Side-chain substitutions in a minibinder against a peptidylprolyl isomerase

The target is a peptidylprolyl isomerase, or possibly one domain of it, with the sequence: MTTVLLQTTMGDVKIELLDKTMPITAGNFRKLVGQGFYDGTIFHRVIPNFMIQGGDPEGTGMGGPGYSIKDELPPNNRNARGTISMANAGPNTGGSQFFINVVDNFRLDRKHPVFGRVVSGMEVVDAISRASKDDKDRPRTKIEIRKASVLP

The starting design is a helical minibinder of 75 residues: EKLSEEEKLKLAEGLQKELRKLLKIVEEKGPSEEAKEALKKKRKTLEIYKKNGIAPFEVSELEMFIDFLEQKLSR

Predicted complex (target, then binder):
Amino acid sequence: MTTVLLQTTMGDVKIELLDKTMPITAGNFRKLVGQGFYDGTIFHRVIPNFMIQGGDPEGTGMGGPGYSIKDELPPNNRNARGTISMANAGPNTGGSQFFINVVDNFRLDRKHPVFGRVVSGMEVVDAISRASKDDKDRPRTKIEIRKASVLP
Amino acid sequence: EKLSEEEKLKLAEGLQKELRKLLKIVEEKGPSEEAKEALKKKRKTLEIYKKNGIAPFEVSELEMFIDFLEQKLSR
């Protein structure tokens, strides 16, 4: 089990990855973390009682790593509160963008592969979800991943 | 079809505004048949946008929001 630390401007979040059951999706996230891909990215879309979304190097919601991965959607894929899941622009378009479920969002299970869960800092995730935001759900004060790292 | 990229984004923005309005109504007054019917109309609009390639990233995020609202209005 791989653990990733997200050091955000609102606090630290630790995420345990589903390396064995979600090797494509979790492996992609781990690789991007190890490359420093997420350092300086923001949570560009936050909705209380729903989710927080980030991982776009452009900060717009339209960016990614320049490639797509296939959707790993096993029957036990569950977008429960505290899970991290892959964002997309339709089937098999996941790249770098992810969201963290603030509540159970099980209607997303057929479309969004869960590849990890928050094991520390869920209160930080909740606080980010409630940040002051504009009419496009973008935080008015930038909420940044200062550093993402794979923990030993 | 002659819609510019800017016009496509404005269509997605309009749908987002309507969904945020619906969420506020549901949060204040709870679920209702009126809210369920309004959401069904928003899903139909979303499906039209999907079929016509209108703002595919924004539309995918709106679909997530509609899925969430359908769950919230379930029961």

The site on the target combines strands, loops and a helix. The strands supply the hydrophobic Ile47, Phe50, Met51 and Phe99 and the polar Arg45 and Gln53, while the helix supplies Arg107 and Leu108. The loops include Thr60 to Gly63, Ala87 to Gly90, Lys111 and His112, and a charged stretch from Lys133 to Asp137. All structures and binding effects described here are computed, not measured. Each step alters the best design so far, called the baseline, and is compared with it.

The first step changes Lys17 to Tyr in the binder's first helix. The starting design has no reliable placement on the target, so no partners can be assigned to the lysine. The substitution is predicted to be damaging and is dropped. The variant cannot be placed either, leaving no contacts to explain the result.

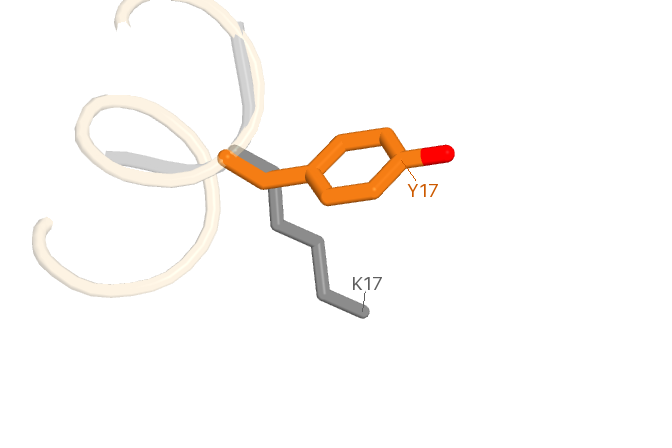
Lys17 to Tyr, with the old binder overlaid on the new pose, the old side chain gray and the new one orange; target residues, blue elsewhere, are too distant to appear. Dashes in these pictures mark polar contacts in a single prediction; the description keeps to bonds found in a majority of the models.

The second step changes Phe65 to Tyr in the binder's third helix, again with no known partners beforehand. This is predicted to be advantageous, and the variant becomes the baseline. The binder now takes a definite position, with Tyr65 against the target's Ile47 and Phe50. The ring suits these hydrophobic residues, and the hydroxyl may suit a partly exposed edge, although no hydrogen bond to the target appears.

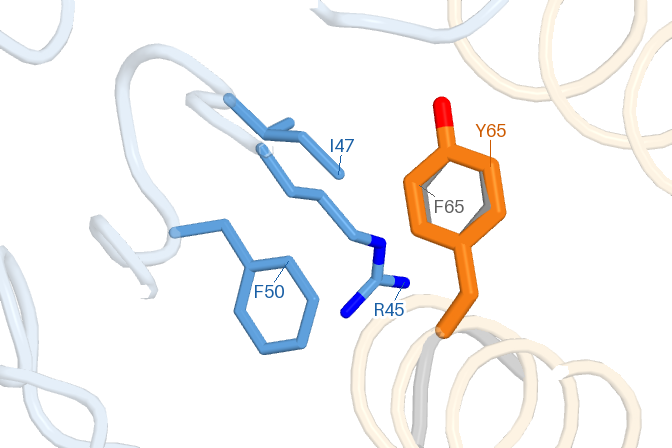
Phe65 to Tyr, beside the target's Arg45, Ile47 and Phe50.

In the third step, the substitution is Phe57 to Leu, near the start of the same helix, where the ring rests on the target's Met62 and Ala89. It is predicted to be damaging, so the baseline stands. Leucine touches the same residues, but its shorter side chain probably covers them less fully.

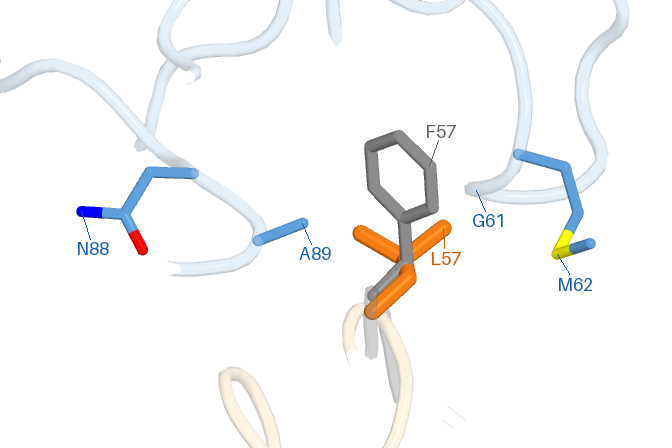
Phe57 to Leu, with the target's Gly61, Met62, Asn88 and Ala89.

The fourth step, Phe57 to Glu, replaces the same ring on the target's Met62 and Ala89. The prediction is that it is damaging, and it is not kept. Glutamate retains both contacts, the binder's Gln16 gains a hydrogen bond to the backbone of target Lys136, and its Pro56 meets target Ala89. The binder's Arg43 also escapes the like charge of target Lys111. However, its Glu58 leaves target Met62, and its Glu61 loses a hydrogen bond to target Gln53. A carboxylate may be poorly accommodated against the nonpolar methionine and alanine.

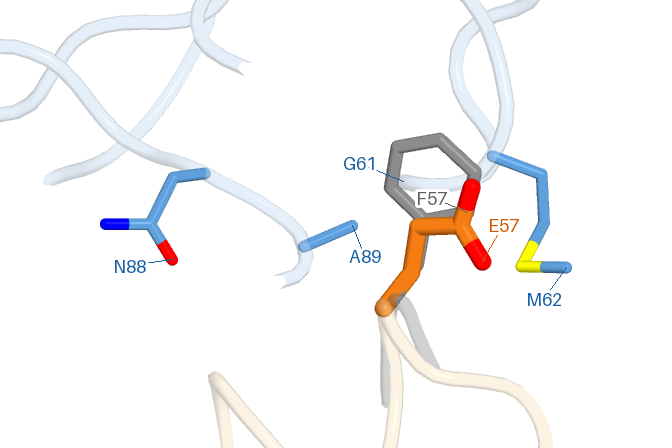
Phe57 to Glu, with the target's Gly61, Met62, Asn88 and Ala89.

The fifth step changes Phe57 to Asp, once more at the contact with target Met62 and Ala89. This too is predicted to be damaging and is discarded. The binder's position becomes uncertain, plausibly because aspartate combines an unsuitable charge with a short reach.

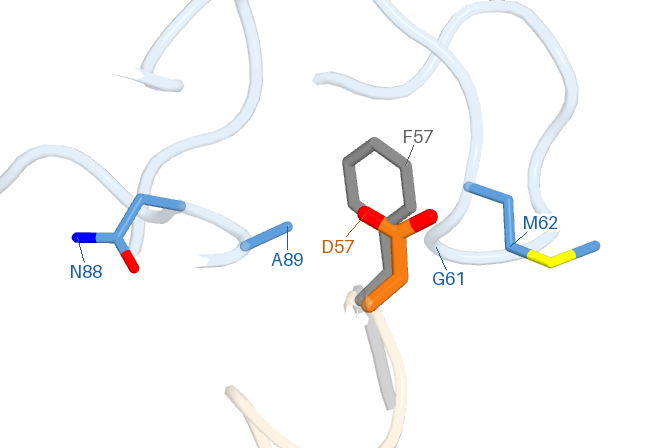
Phe57 to Asp, with the target's Gly61, Met62, Asn88 and Ala89.

The sixth step combines Glu13 to Asp, Met64 to Ile and Arg75 to Tyr. In the baseline, Glu13 forms a salt bridge with target Lys136, Arg75 has no consistent partner, and Met64 lies among the target's Phe50, Met51, Phe99, Leu108 and His112. The set is predicted to be severely damaging and is rejected. No dependable pose remains. Branched isoleucine may fit badly in a pocket that accepts flexible methionine, but its effect cannot be separated from the others.

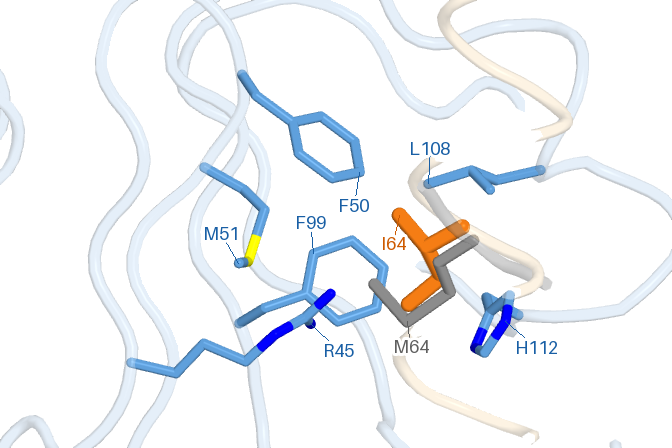
Met64 to Ile, overlaid on the earlier pose, among the target's Arg45, Phe50, Met51, Phe99, Leu108 and His112.

The seventh step, Asp67 to Pro, replaces a third-helix residue that touches the target's Arg107 and Leu108 and pairs with its Lys111. A strongly damaging effect is predicted, and the baseline is retained. The variant cannot be placed with confidence. Proline lacks the amide hydrogen needed for helical hydrogen bonding, so it probably distorts the helix facing the target.

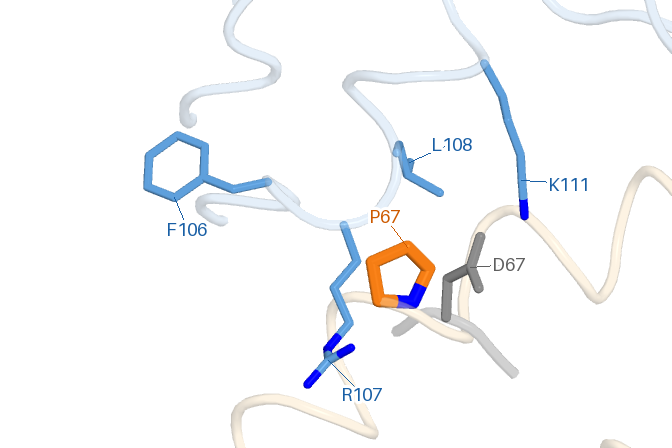
Asp67 to Pro, overlaid on the earlier pose, near the target's Phe106, Arg107, Leu108 and Lys111.

The eighth step changes Glu61 to Asp in the third helix. The glutamate lies against the target's Arg45 and Gln53, with a salt bridge and a backbone hydrogen bond to the former and a hydrogen bond to the latter. Shortening it is predicted to be advantageous, and Asp61 is carried forward. It keeps the interactions with Arg45 and gives up Gln53. The shorter acid may hold the arginine at a smaller cost in flexibility, though the contacts alone do not explain the gain.

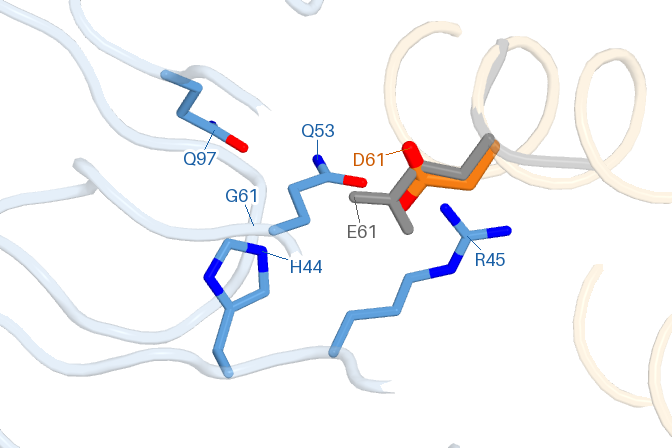
Glu61 to Asp, with the target's His44, Arg45, Gln53, Gly61 and Gln97.

The ninth step pairs Arg20 to Tyr with Pro56 to Ile. From the first helix, Arg20 touches the target's Asp135, forms a salt bridge with its Asp137 and sits near its like-charged Lys133. Pro56, at the head of the third helix, only grazes target Ala89. The pair is predicted to be highly damaging and is dropped. The pose is no longer reliable, perhaps through loss of the salt bridge, a changed helix start, or both.

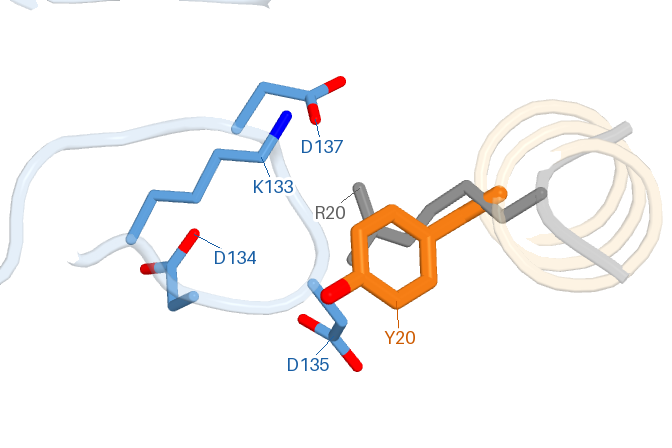
Arg20 to Tyr, near the target's Lys133, Asp134, Asp135 and Asp137.

The tenth step changes Phe57 to Arg, where the ring now contacts the target's Gly61, Met62 and Ala89. The substitution is predicted to be advantageous and enters the baseline. Arginine preserves those contacts, reaches target Asn88 and hydrogen bonds to its backbone. Its long stem probably stands in for the ring, while its tip donates a hydrogen bond that leucine and the carboxylates cannot.

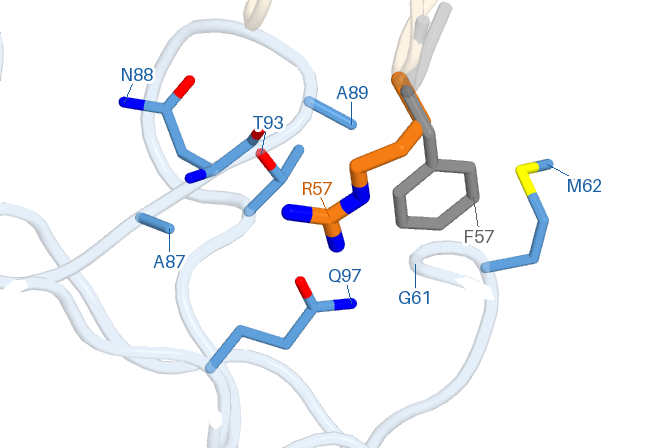
Phe57 to Arg, among the target's Gly61, Met62, Ala87, Asn88, Ala89, Thr93 and Gln97.

The eleventh step combines Arg20 to Lys, facing the target's Lys133, Asp135 and Asp137, with Asp67 to Ala, facing its Arg107, Leu108 and Lys111. Together they are predicted to be advantageous, and both are kept. Lys20 reproduces the arginine's contacts, whereas Ala67 touches only Arg107 and forfeits the salt bridge. The binder's Pro56 and Phe68 settle against target Ala89 and Ile47, respectively, and its Arg43 is no longer close to target Lys111. Alanine's preference for helices may help seat the binder, but neither substitution can be credited alone.

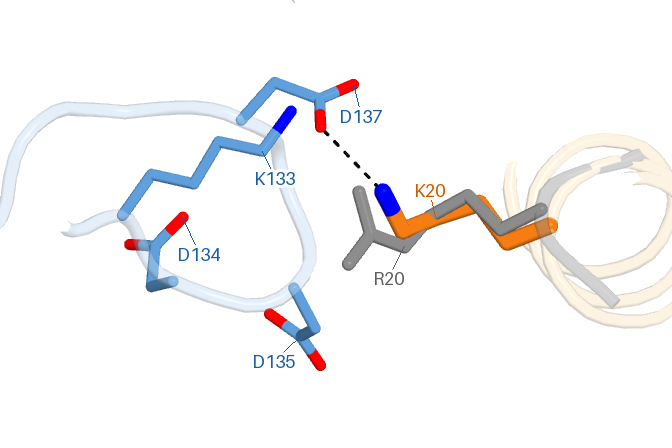
Arg20 to Lys, near the target's Lys133, Asp134, Asp135 and Asp137.

The twelfth step changes Pro56 to Lys, replacing a ring that now rests on target Ala89. This is predicted to be severely damaging, so proline stays. Lysine hardly reaches Ala89, and the binder's Glu63 and Ala67 lose their packing against target Lys111 and Arg107, respectively. Proline often suits the first turn of a helix, and these distant losses suggest that here it helps to position the whole helix.

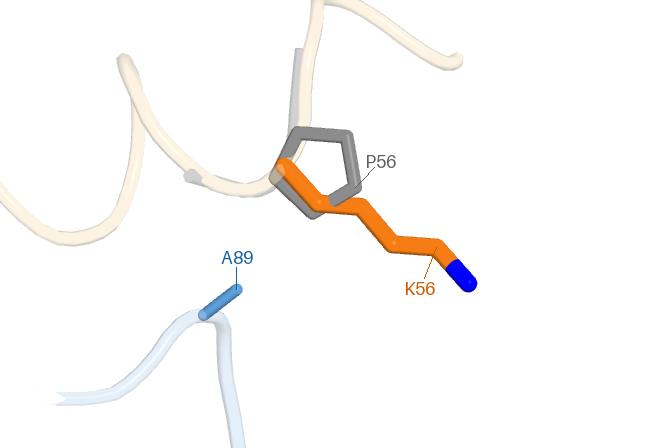
Pro56 to Lys, beside the target's Ala89.

The thirteenth step joins Asn52 to Met with Gln71 to Asp. Asn52, in the second helix, has no lasting target contact, while Gln71, in the third, hydrogen bonds to the backbone of target Asp104. The pair is predicted to be tolerated, with essentially no change, and is not adopted. Met52 still lacks a steady partner, and Asp71 forms a salt bridge with target Arg107. The binder's Gln16 and Lys20 gain hydrogen bonds to the target's charged loop, and its Lys50 is no longer near target Lys111. Lost packing on target Asp135 and Met62 may offset these gains.

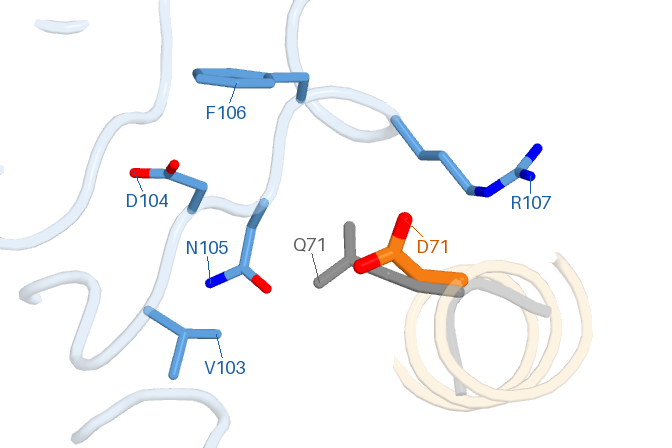
Gln71 to Asp, with target residues Val103 through Arg107.

The fourteenth step makes Gln71 to Asp alone, at the same hydrogen bond to target Asp104. It is predicted to be tolerated but neutral, leaving the baseline unchanged. The salt bridge with target Arg107 again replaces the hydrogen bond, apparently an even exchange.

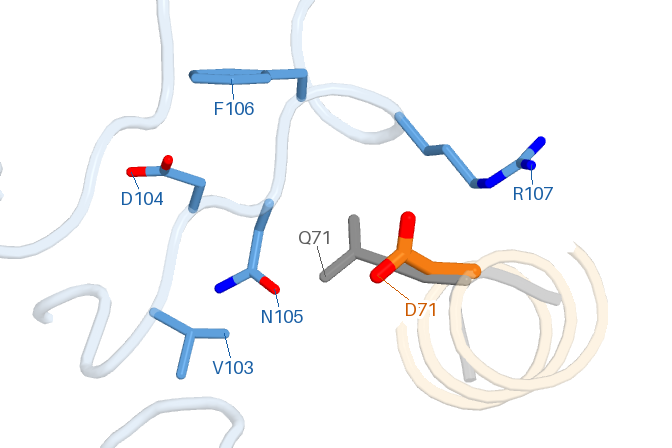
Gln71 to Asp on its own, with target residues Val103 through Arg107.

The fifteenth step changes Leu62 to Asn, a third-helix position with no regular target partner. It is predicted to be tolerated without benefit and is not retained. Asn62 likewise makes no steady contact, which probably explains the indifference, although the binder's Ala67 loses touch with target Arg107.

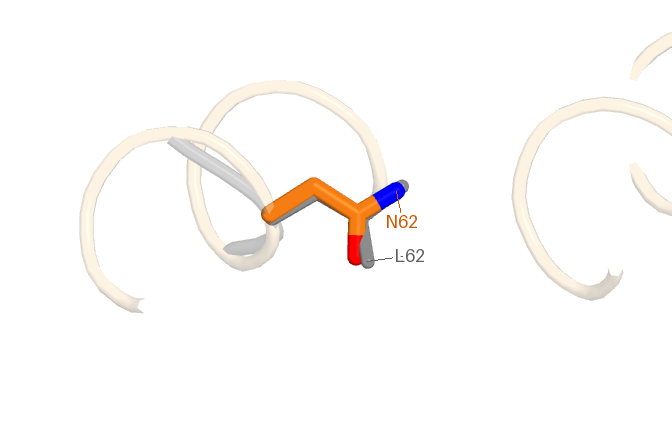
Leu62 to Asn, with no target residue near enough to be drawn.

The sixteenth step combines Glu58 to Arg, Glu63 to Asp and Gln71 to Asp, all in the third helix. Beforehand, Glu58 touches target Met62, Glu63 packs and pairs with target Lys111, and Gln71 bonds to the backbone of target Asp104. The combination is predicted to be advantageous and becomes the baseline. Arg58 stays on Met62, Asp63 keeps only the salt bridge, and Asp71 pairs with target Arg107, while the binder's Arg43 returns near Lys111. Since Gln71 to Asp is neutral alone, the gain probably involves one or both of the other substitutions, perhaps by removing an acid from beside Met62.

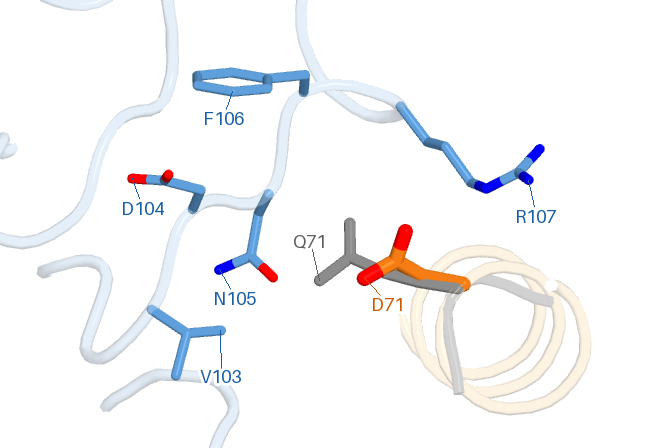
Gln71 to Asp in the combined variant, with target residues Val103 through Arg107.

The best design overall carries Lys20, Arg57, Arg58, Asp61, Asp63, Tyr65, Ala67 and Asp71. It has a confidently modelled interface and is predicted to be far better than the start: EKLSEEEKLKLAEGLQKELKKLLKIVEEKGPSEEAKEALKKKRKTLEIYKKNGIAPRRVSDLDMYIAFLEDKLSR

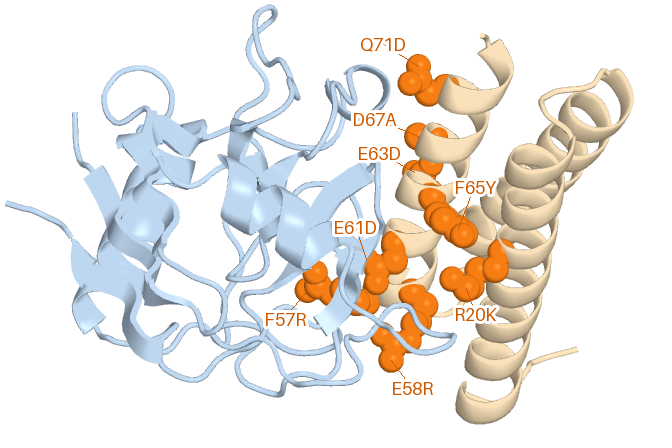
The final complex, with the target pale blue, the binder pale orange and side chains that differ from the start as orange spheres.

The predictions favor a binder that lays one intact helix across the site. At its center, Met64 occupies the hydrophobic pocket formed by the target's Phe50, Met51, Phe99, Leu108 and His112, though methionine is never tested in isolation. The aromatic Tyr65 and Phe68 cover target Ile47, with tyrosine preferred to phenylalanine at binder position 65. At the helix start, the predictions favor Pro56 against target Ala89 and a long hydrogen-bond donor, Arg57, reaching the backbone of target Asn88, to which the binder's Ser60 also bonds.

Around this core, the favored design matches charges. Its short acids Asp61, Asp63 and Asp71 meet the target's Arg45, Lys111 and Arg107, respectively, and its Lys20 meets target Asp137, although only Asp61 shows a predicted benefit alone. Not every salt bridge is needed, since the best design has alanine at position 67. On the binder, the predictions argue against leucine or an acid at position 57, lysine in place of Pro56, and proline within the contact helix. Less certainly, because each comes with other substitutions, they also disfavor isoleucine at position 64 and tyrosine at position 20.